The most distinctive feature of this site is an arginine, a lone positive charge in the middle of an exposed strand whose other side chains are mostly greasy or small. The target is a Cupin type-2 domain-containing protein from Propionibacterium; cupins are a large family named for their barrel-shaped fold.

Target sequence: MEPTSSHESLVISGLAAKLPTVKDSTLSRLVVENPTARVVVFSFDQGQELTDHAEPTPEIWTVLDGQVSFTVDGRRTELVAGDVVYLAPGARRTVVATTSARVQHVVLPG

The binder is a small protein of 80 residues. Its starting sequence was this: QSAAARVLFSGRVGGIPALVERIGDTLRFEFILRAKDGLPVTFIFREPLPPDYEPTAEEVERLRRKYRERSEEVLAEIDQ

Folding the sequences together gives this model.
């Protein structure tokens, strides 16, 4: 993906139709990448997980569809569409799709 | 950080970046394809293995071609 200017607006529409659920897989699309933000949207089949680690930058995760189990610093929460997670710098996380799910991930480099 | 990953394949096949890793008792296959809308699509597939089983290079290649083909099928759906 080509980096975009942080001073130019960008509209991405119709993305849900282009993030199908695929058996035993995780799909992702990098939709924004510039010095101020990175936005990735995931489509998980049930049971898929992301291997996570602590990041030095804050992150925002938003559940768009389905259900995920989100563990932050050892505390597990089941999340559904519309739910949001803010991860402070250094927070440990685990994400597991408990149904097929779509999730937005935003990194704010600071 | 995931469990220790061991790279079994990394390269381009037909111009498509491909990565195969062993993580614990799972093979992870990753492909990055270009959709018509210009936004890349990363496909990740996981294949479970019996505990401590070491697949042959031929098995890994067969699975890589299988999942590459699956990725192309899904990409065609995305591009409709």
């Amino acid at each position: 993906m080509e980096p975009t200017s942080s001073h130019e607006s960008l509209v991405i529409s119709g993305l849900a139709a282009k993030l199908p659920t695929v058996k035993d897989s995780t799909l992702s699309r990098l939709v924004v990448e510039n010095p101020t933000a990175r936005v990735v949207v995931f489509s998980f089949d049930q049971g898929q997980e992301l291997t996570d680690h602590a990041e030095p930058t804050p992150e925002i995760w938003t559940v768009l569809d389905g259900q995920v189990s989100f563990t932050v610093d050892g505390r597990r929460t089941e999340l559904v569409a519309g739910d949001v997670v803010y991860l402070a710098p250094g927070a440990r996380r685990t994400v597991v799709a408990t149904t097929s799910a779509r999730v937005q991930h935003v990194v704010l480099p600071g | 950080q995931s469990a220790a990953a061991r790279v079994l394949f990394s390269g381009r096949v037909g111009g498509i970046p491909a990565l195969v890793e062993r993580i614990g008792d799972t093979l992870r296959f990753e492909f990055i394809l270009r959709a018509k809308d210009g936004l890349p699509v990363t496909f990740i597939f996981r294949e479970p293995l019996p505990p401590d089983y070491e697949p042959t290079a031929e098995e890994v290649e067969r699975l890589r071609r299988k999942y590459r083909e699956r990725s192309e099928e899904v990409l065609a759906e995305i591009d409709q």

The arginine is the target's Arg29, in the strand running from Thr26 to Val31. The binder laid its own strand, roughly Leu39 to Glu47, alongside it. Backbone hydrogen bonds joined the binder's Thr42 to the target's Ser28 and the binder's Ile44 to the target's Thr26, while the binder's Val41 and Phe43 packed against Leu27. At one end of this strand, the binder's Asp37 formed salt bridges with the target's Lys18 and Arg29. At the other, Phe45 rested on Val22 and Ser25. The binder's C-terminal helix added Val74 and Ile78, which covered Val22, Lys18 and Pro20.

All the structures and effects described here were computed by a model, and no experiment has confirmed any of them. Each variant was compared with the parent, the best design up to that point. It is worth guessing each outcome before reading on.

The first variant was Glu30Arg + Arg46Pro. Glu30, on a neighboring binder strand, had no steady contact with the target. Arg46, near the end of the pairing strand, reached the target's Gln48 and the backbone of Glu49 through side-chain hydrogen bonds. In this variant, recognition of the target was predicted to be improved over the parent, so it became the new parent. Arg30 still touched nothing, Pro46 packed against Gln48, and Ile44 no longer packed on Thr26. Proline's stiffness may have suited the strand end, though the two changes came together and neither can be given the credit.

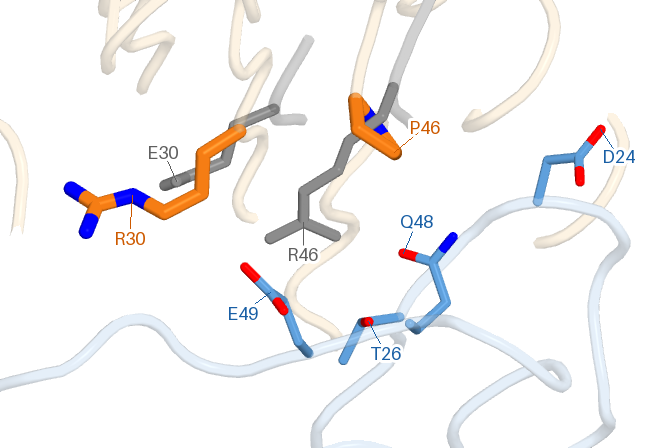
Glu30Arg + Arg46Pro, shown around position 46 with the old side chain in gray, the new one in orange and the target's Asp24, Thr26, Gln48 and Glu49 in blue. The close-ups each come from a single predicted structure, whose polar contacts are dashed; the discussion ignores those that don't recur across predictions.

Next came Arg28Ala + Ile44Pro. The binder's Arg28 made no steady contact, whereas Ile44 sat mid-strand, its backbone paired with that of the target's Thr26. The pair, binder against target, was a large predicted regression from the parent, which stayed in place. The model could not settle on a trustworthy placement, so there are no new contacts to read. A likely reason is that proline's backbone has less capacity to hydrogen bond, a handicap in a paired strand, but Arg28Ala was not tested separately.

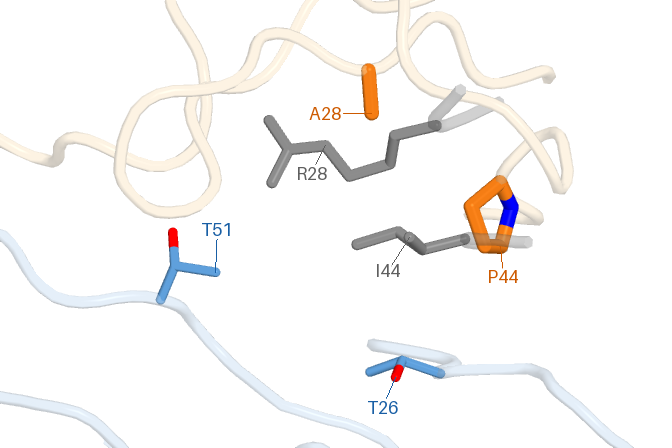
Arg28Ala + Ile44Pro, shown around position 44 with the target's Thr26 and Thr51.

The Ile16Asn + Glu47Lys variant altered two binder residues without steady target contacts, one on an early strand and the other just past Pro46. What the pair did to binding, by prediction, was strengthen it, and both changes were carried forward. Neither new side chain touched the target. The one recorded gain was a hydrogen bond from the backbone of the binder's Ile44 to the target's Ser25. The contacts do not otherwise explain the improvement, nor do they show which change mattered.

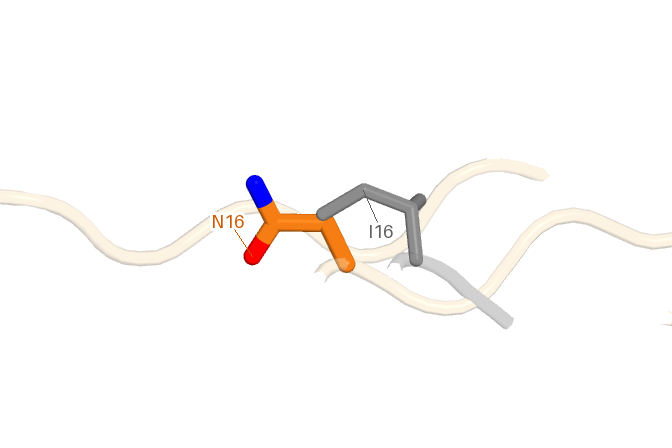
Ile16Asn, from the variant that also carried Glu47Lys, at a position with no target residue close enough to draw.

Phe45Tyr tested the aromatic residue near the strand's end, which packed against the target's Val22 and Ser25. Against the parent, this change was predicted to leave the binder about equally good, and the parent was kept. Tyr45 packed on the same two residues. Tyrosine keeps the aromatic ring, which probably explains the tie; its added hydroxyl found no recorded partner.

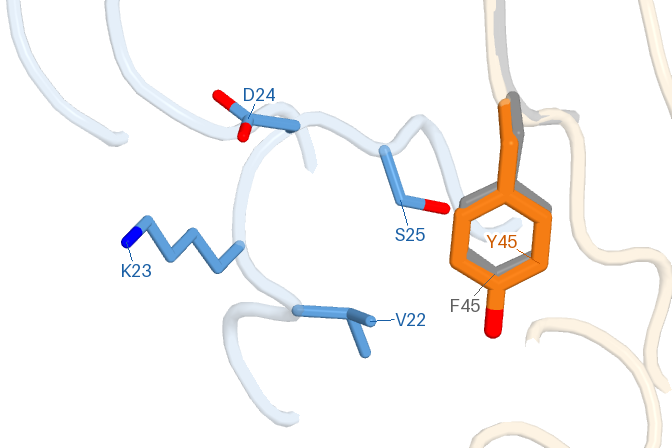
Phe45Tyr beside the target's Val22, Lys23, Asp24 and Ser25.

Ile44Leu + Ile78Val paired a mid-strand change with one on the C-terminal helix. Ile44 held the target's Ser25 and Thr26 through its backbone, and Ile78 packed on Lys18 and Pro20. In this variant, recognition of the target was predicted to be poorer than in the parent, which remained. Yet Leu44 kept both backbone bonds and also packed on Thr26, and Val78 kept both of its contacts. Valine is smaller than isoleucine and may have filled its place less well, but the contacts do not settle which change did the harm.

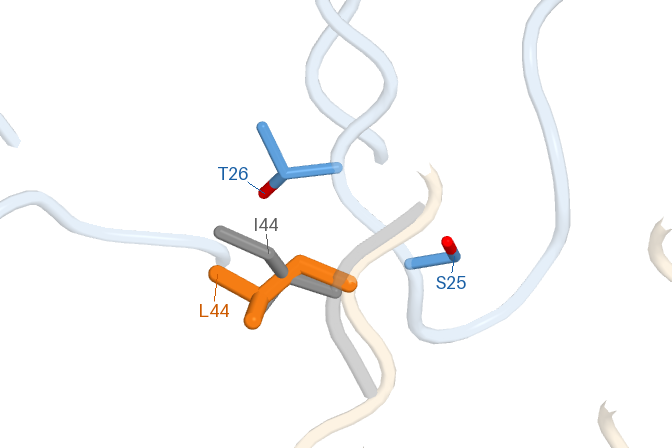
Ile44Leu, from the variant that also carried Ile78Val, with the target's Ser25 and Thr26.

Pro46Arg put the original arginine back at the strand's end, replacing a proline that packed on the target's Gln48. This single change, binder against target, was a predicted regression from the parent, and Pro46 stayed. Arg46 recovered its side-chain hydrogen bonds to Gln48 and to the backbone of Glu49, while Ile44 lost its backbone bond to Ser25. More polar contacts did not mean a better prediction here. One possible reason is that a long, flexible side chain pays a price for being held still.

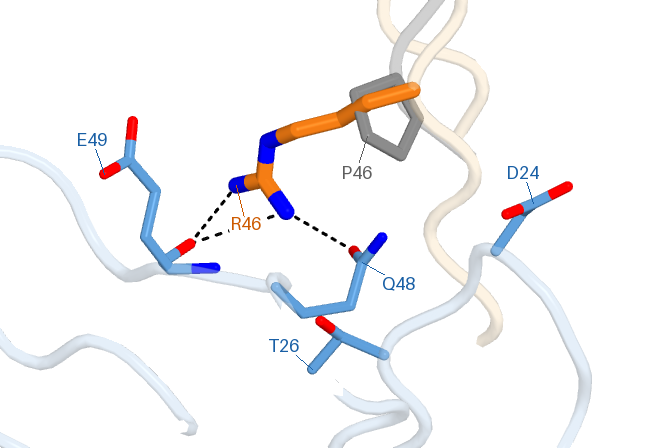
Pro46Arg with the target's Asp24, Thr26, Gln48 and Glu49.

Asp37Gln + Arg70Met changed the loop before the pairing strand and a position on the helix. Asp37 made salt bridges with the target's Lys18 and Arg29; Arg70 only grazed Val22. What the pair did to binding, by prediction, was weaken it greatly, and the parent stood. Gln37 kept only a hydrogen bond to Arg29, and Met70 made no steady contact. The binder's Leu39 lost Met1, Ile12 and its backbone bond to Arg29, though Pro40 gained backbone pairing with Leu30. Glutamine has no charge and cannot form a salt bridge, a likely cause, although Arg70Met remains a possible contributor.

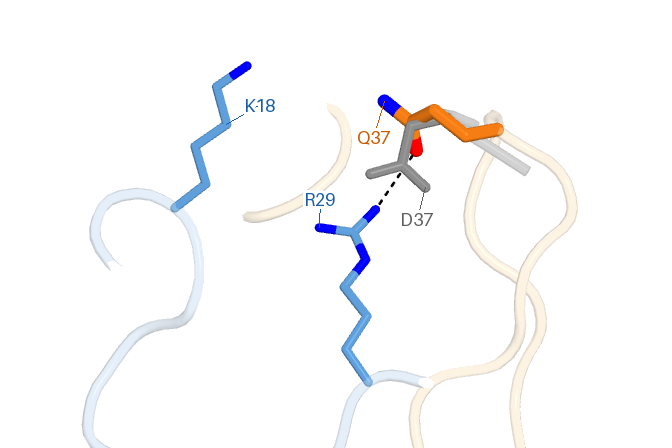
Asp37Gln, from the variant that also carried Arg70Met, facing the target's Lys18 and Arg29.

In Asp37Glu + Pro40Tyr, the same loop aspartate was changed but its charge was kept. Pro40, at the start of the pairing strand, packed on the target's Met1 and hydrogen bonded to Arg29 through its backbone. Against the parent, the pair was predicted to leave a much poorer binder, and it was not kept. The whole binder shifted. Glu37 held Arg29 but not Lys18, and the backbone of Tyr40 now paired with Ser28. Elsewhere on the binder, Ile23 met Thr51, Gly38 paired with Leu30, and Leu39 exchanged Met1, Ile12 and its backbone bond for packing on Arg29. Tyrosine is far bulkier than proline and may have forced the shift, but the longer Glu37 could also have contributed.

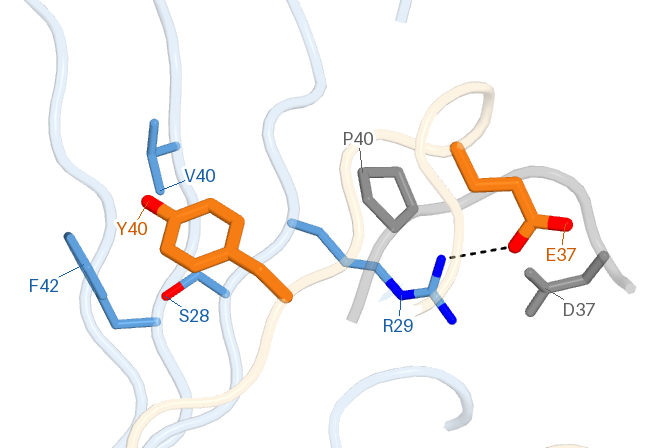
Asp37Glu + Pro40Tyr, with the old binder laid onto the new pose, near the target's Ser28, Arg29, Val40 and Phe42.

Ile44Ser + Val74Trp returned to the mid-strand position and added a large helix side chain. Ile44 was bonded through its backbone to the target's Ser25 and Thr26, and Val74 packed on Val22. In this variant, recognition of the target was predicted to be poorer than in the parent, which was retained. Ser44 kept both backbone bonds, and Trp74 touched Pro20 as well as Val22. With nothing lost at either position, the contacts do not explain the decline.

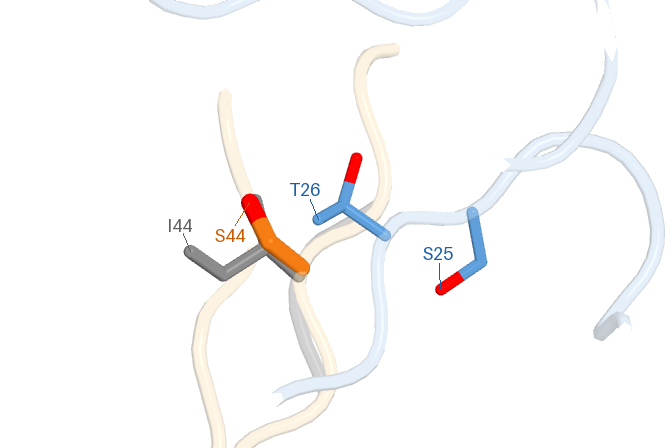
Ile44Ser, from the variant that also carried Val74Trp, with the target's Ser25 and Thr26.

Val41Leu changed a pairing-strand residue that packed on the target's Leu27 and Arg29. This change, binder against target, brought essentially no predicted difference from the parent, so Val41 stayed. Leu41 kept both contacts, while Ile44 lost its backbone bond to Ser25. Exchanging one greasy side chain for another of similar character probably altered little.

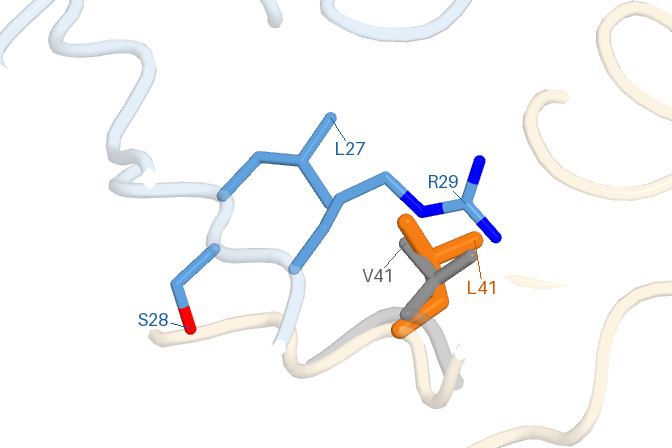
Val41Leu with the target's Leu27, Ser28 and Arg29.

Phe43Asn + Phe45Val removed two aromatic rings from the pairing strand. Phe43 packed on the target's Leu27, and Phe45 on Val22 and Ser25. What the pair did to binding, by prediction, was leave it about as it was, and the parent continued. Asn43 still packed on Leu27, but Val45 made only slight contact with Asp24 and Ser25. Ile44 lost its bond to Ser25, Pro40 gained backbone pairing with Leu30, and the helix's Val74 reached Leu27. These gains may have offset the losses.

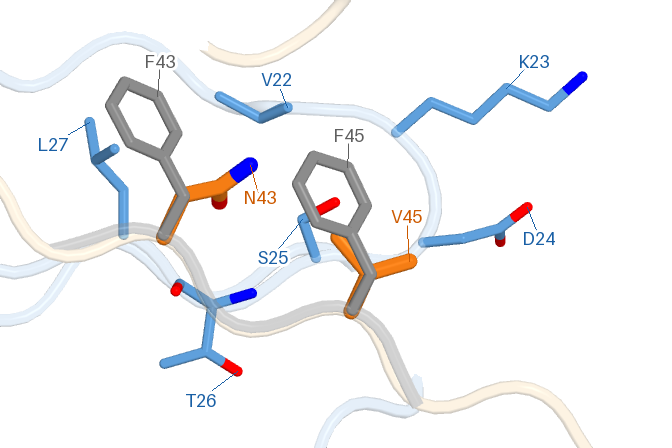
Phe43Asn + Phe45Val along the target's Val22 to Leu27.

Val41Tyr + Phe43Asn combined a large aromatic residue at 41 with the same asparagine at 43. Val41 packed on the target's Leu27 and Arg29, and Phe43 on Leu27. Against the parent, the pair was predicted to leave a poorer binder, and it was dropped. Tyr41 kept Val41's contacts, and the side chain of Asn43 hydrogen bonded to Ser25 and to the backbone of Thr26. Pro40 paired with Leu30, but Leu39 lost Met1 and Ile44 lost Ser25. Tyrosine's bulk is a possible culprit, since Phe43Asn had appeared in a variant that tied, though with a different partner.

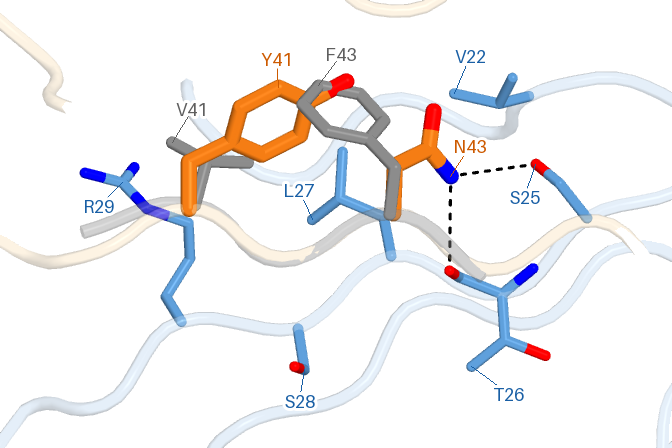
Val41Tyr + Phe43Asn with the target's Val22 and Ser25 to Arg29.

Val41Ile + Pro46Gln changed Val41, still packed on the target's Leu27 and Arg29, and Pro46, still against Gln48. In this variant, recognition of the target was predicted to be poorer than in the parent, which held. Ile41 kept both contacts. Gln46 gained backbone pairing with Asp24 and a hydrogen bond to Gln48, while Ile44 lost Ser25. Losing the stiff proline may again have been costly, as it was with Pro46Arg alone, but this pair cannot prove it.

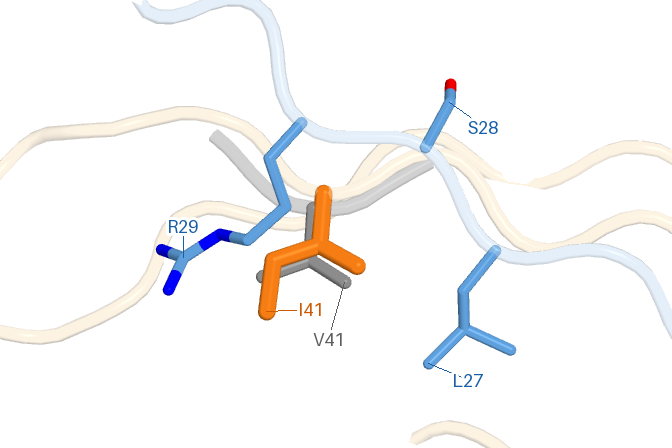
Val41Ile, from the variant that also carried Pro46Gln, with the target's Leu27, Ser28 and Arg29.

Val41Thr, made alone, placed a small polar side chain against the same Leu27 and Arg29. This change, binder against target, was a predicted improvement on the parent, and Thr41 was carried forward. It kept both packing contacts and added a hydrogen bond to Arg29. Around it, Leu39 packed on Arg29 and Pro40 paired with Leu30, while Asp37 lost Lys18 and Leu39 lost Met1 and its backbone bond to Arg29. Threonine is close to valine in size but carries a hydroxyl, so it could plausibly satisfy both the greasy and the polar neighbor.

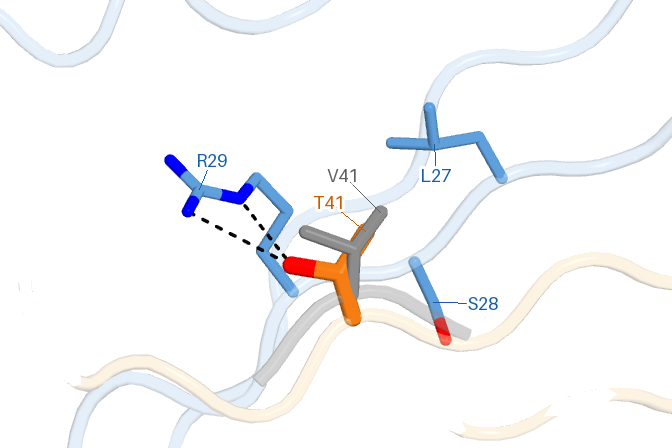
Val41Thr with the target's Leu27, Ser28 and Arg29.

Thr41Asp then put a negative charge where Thr41 packed on the target's Leu27 and Arg29 and hydrogen bonded to the latter. What this change did to binding, by prediction, was weaken it greatly, and Thr41 stayed. Asp41 did form a salt bridge with Arg29 and still touched Leu27, and Asp37 regained Lys18. However, Leu39 lost Ile12 and Ile44 lost Ser25. A full charge is poorly suited to a place beside greasy Leu27, which may have outweighed the salt bridge.

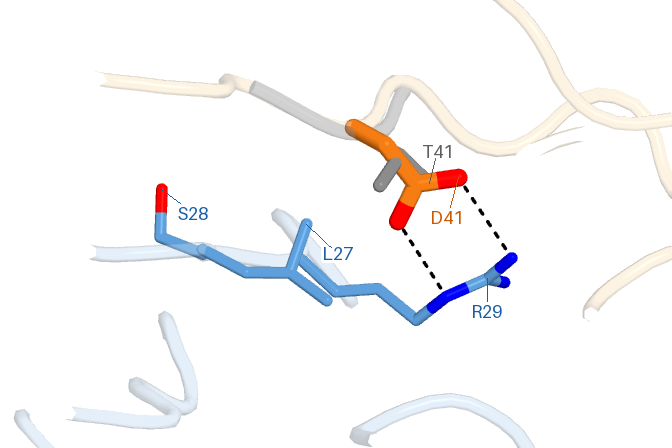
Thr41Asp with the target's Leu27, Ser28 and Arg29.

Thr41Lys tried the opposite charge at the same position, replacing the same packing and hydrogen bond. Against the parent, it was predicted to leave a much poorer binder, and the parent was unchanged. The model gave no placement reliable enough for contacts to be read. Repulsion between the lysine and the target's Arg29, both positive, is a likely reason.

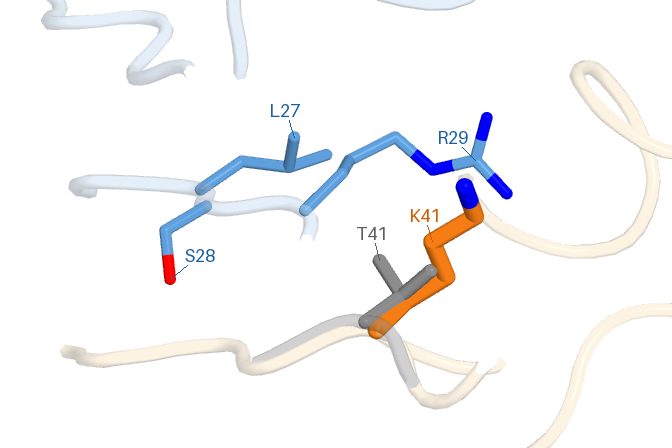
Thr41Lys, laid onto the earlier design's pose, with the target's Leu27, Ser28 and Arg29.

The best design overall was therefore the Val41Thr variant, which carried Ile16Asn, Glu30Arg, Val41Thr, Arg46Pro and Glu47Lys. It was predicted to be far better than the starting design.

Final sequence: QSAAARVLFSGRVGGNPALVERIGDTLRFRFILRAKDGLPTTFIFPKPLPPDYEPTAEEVERLRRKYRERSEEVLAEIDQ

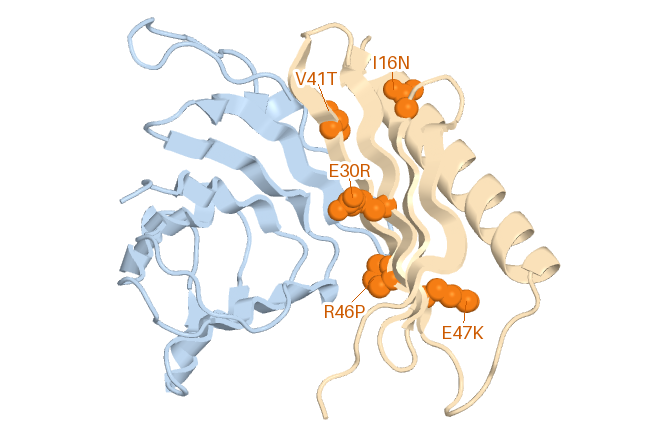
The whole final complex, with the target in pale blue, the binder in pale orange and the side chains that differ from the start as orange spheres.

Taken together, the predictions favored a binder strand paired along the target's Thr26 to Leu30, with a small side chain at position 41 that could both pack on Leu27 and hydrogen bond to Arg29. Threonine did this best; leucine merely matched valine, and either charge was strongly disfavored. At 37, next to Lys18 and Arg29, aspartate was never bettered: the variants with glutamine or glutamate fell far behind, though each carried a second change.

Position 44 held the strand through its backbone, and isoleucine remained the safest choice there. Proline, leucine and serine all appeared in losing pairs, so their separate effects are unknown. At 46, by contrast, proline was favored over arginine in a direct test, even though arginine made more hydrogen bonds. Positions 43 and 45 were more tolerant: tyrosine served as well as phenylalanine at 45, and losing both rings together cost little.

At the edges, a compact proline at 40 and modest greasy residues at 74 and 78 on the helix, against Val22, Lys18 and Pro20, were never improved upon, though none was tested alone. The things to avoid were charge at 41 and, more tentatively, bulk at 40 and proline in the middle of the pairing strand. The broader lesson is that adding a contact, even a salt bridge to Arg29, did not guarantee a better prediction.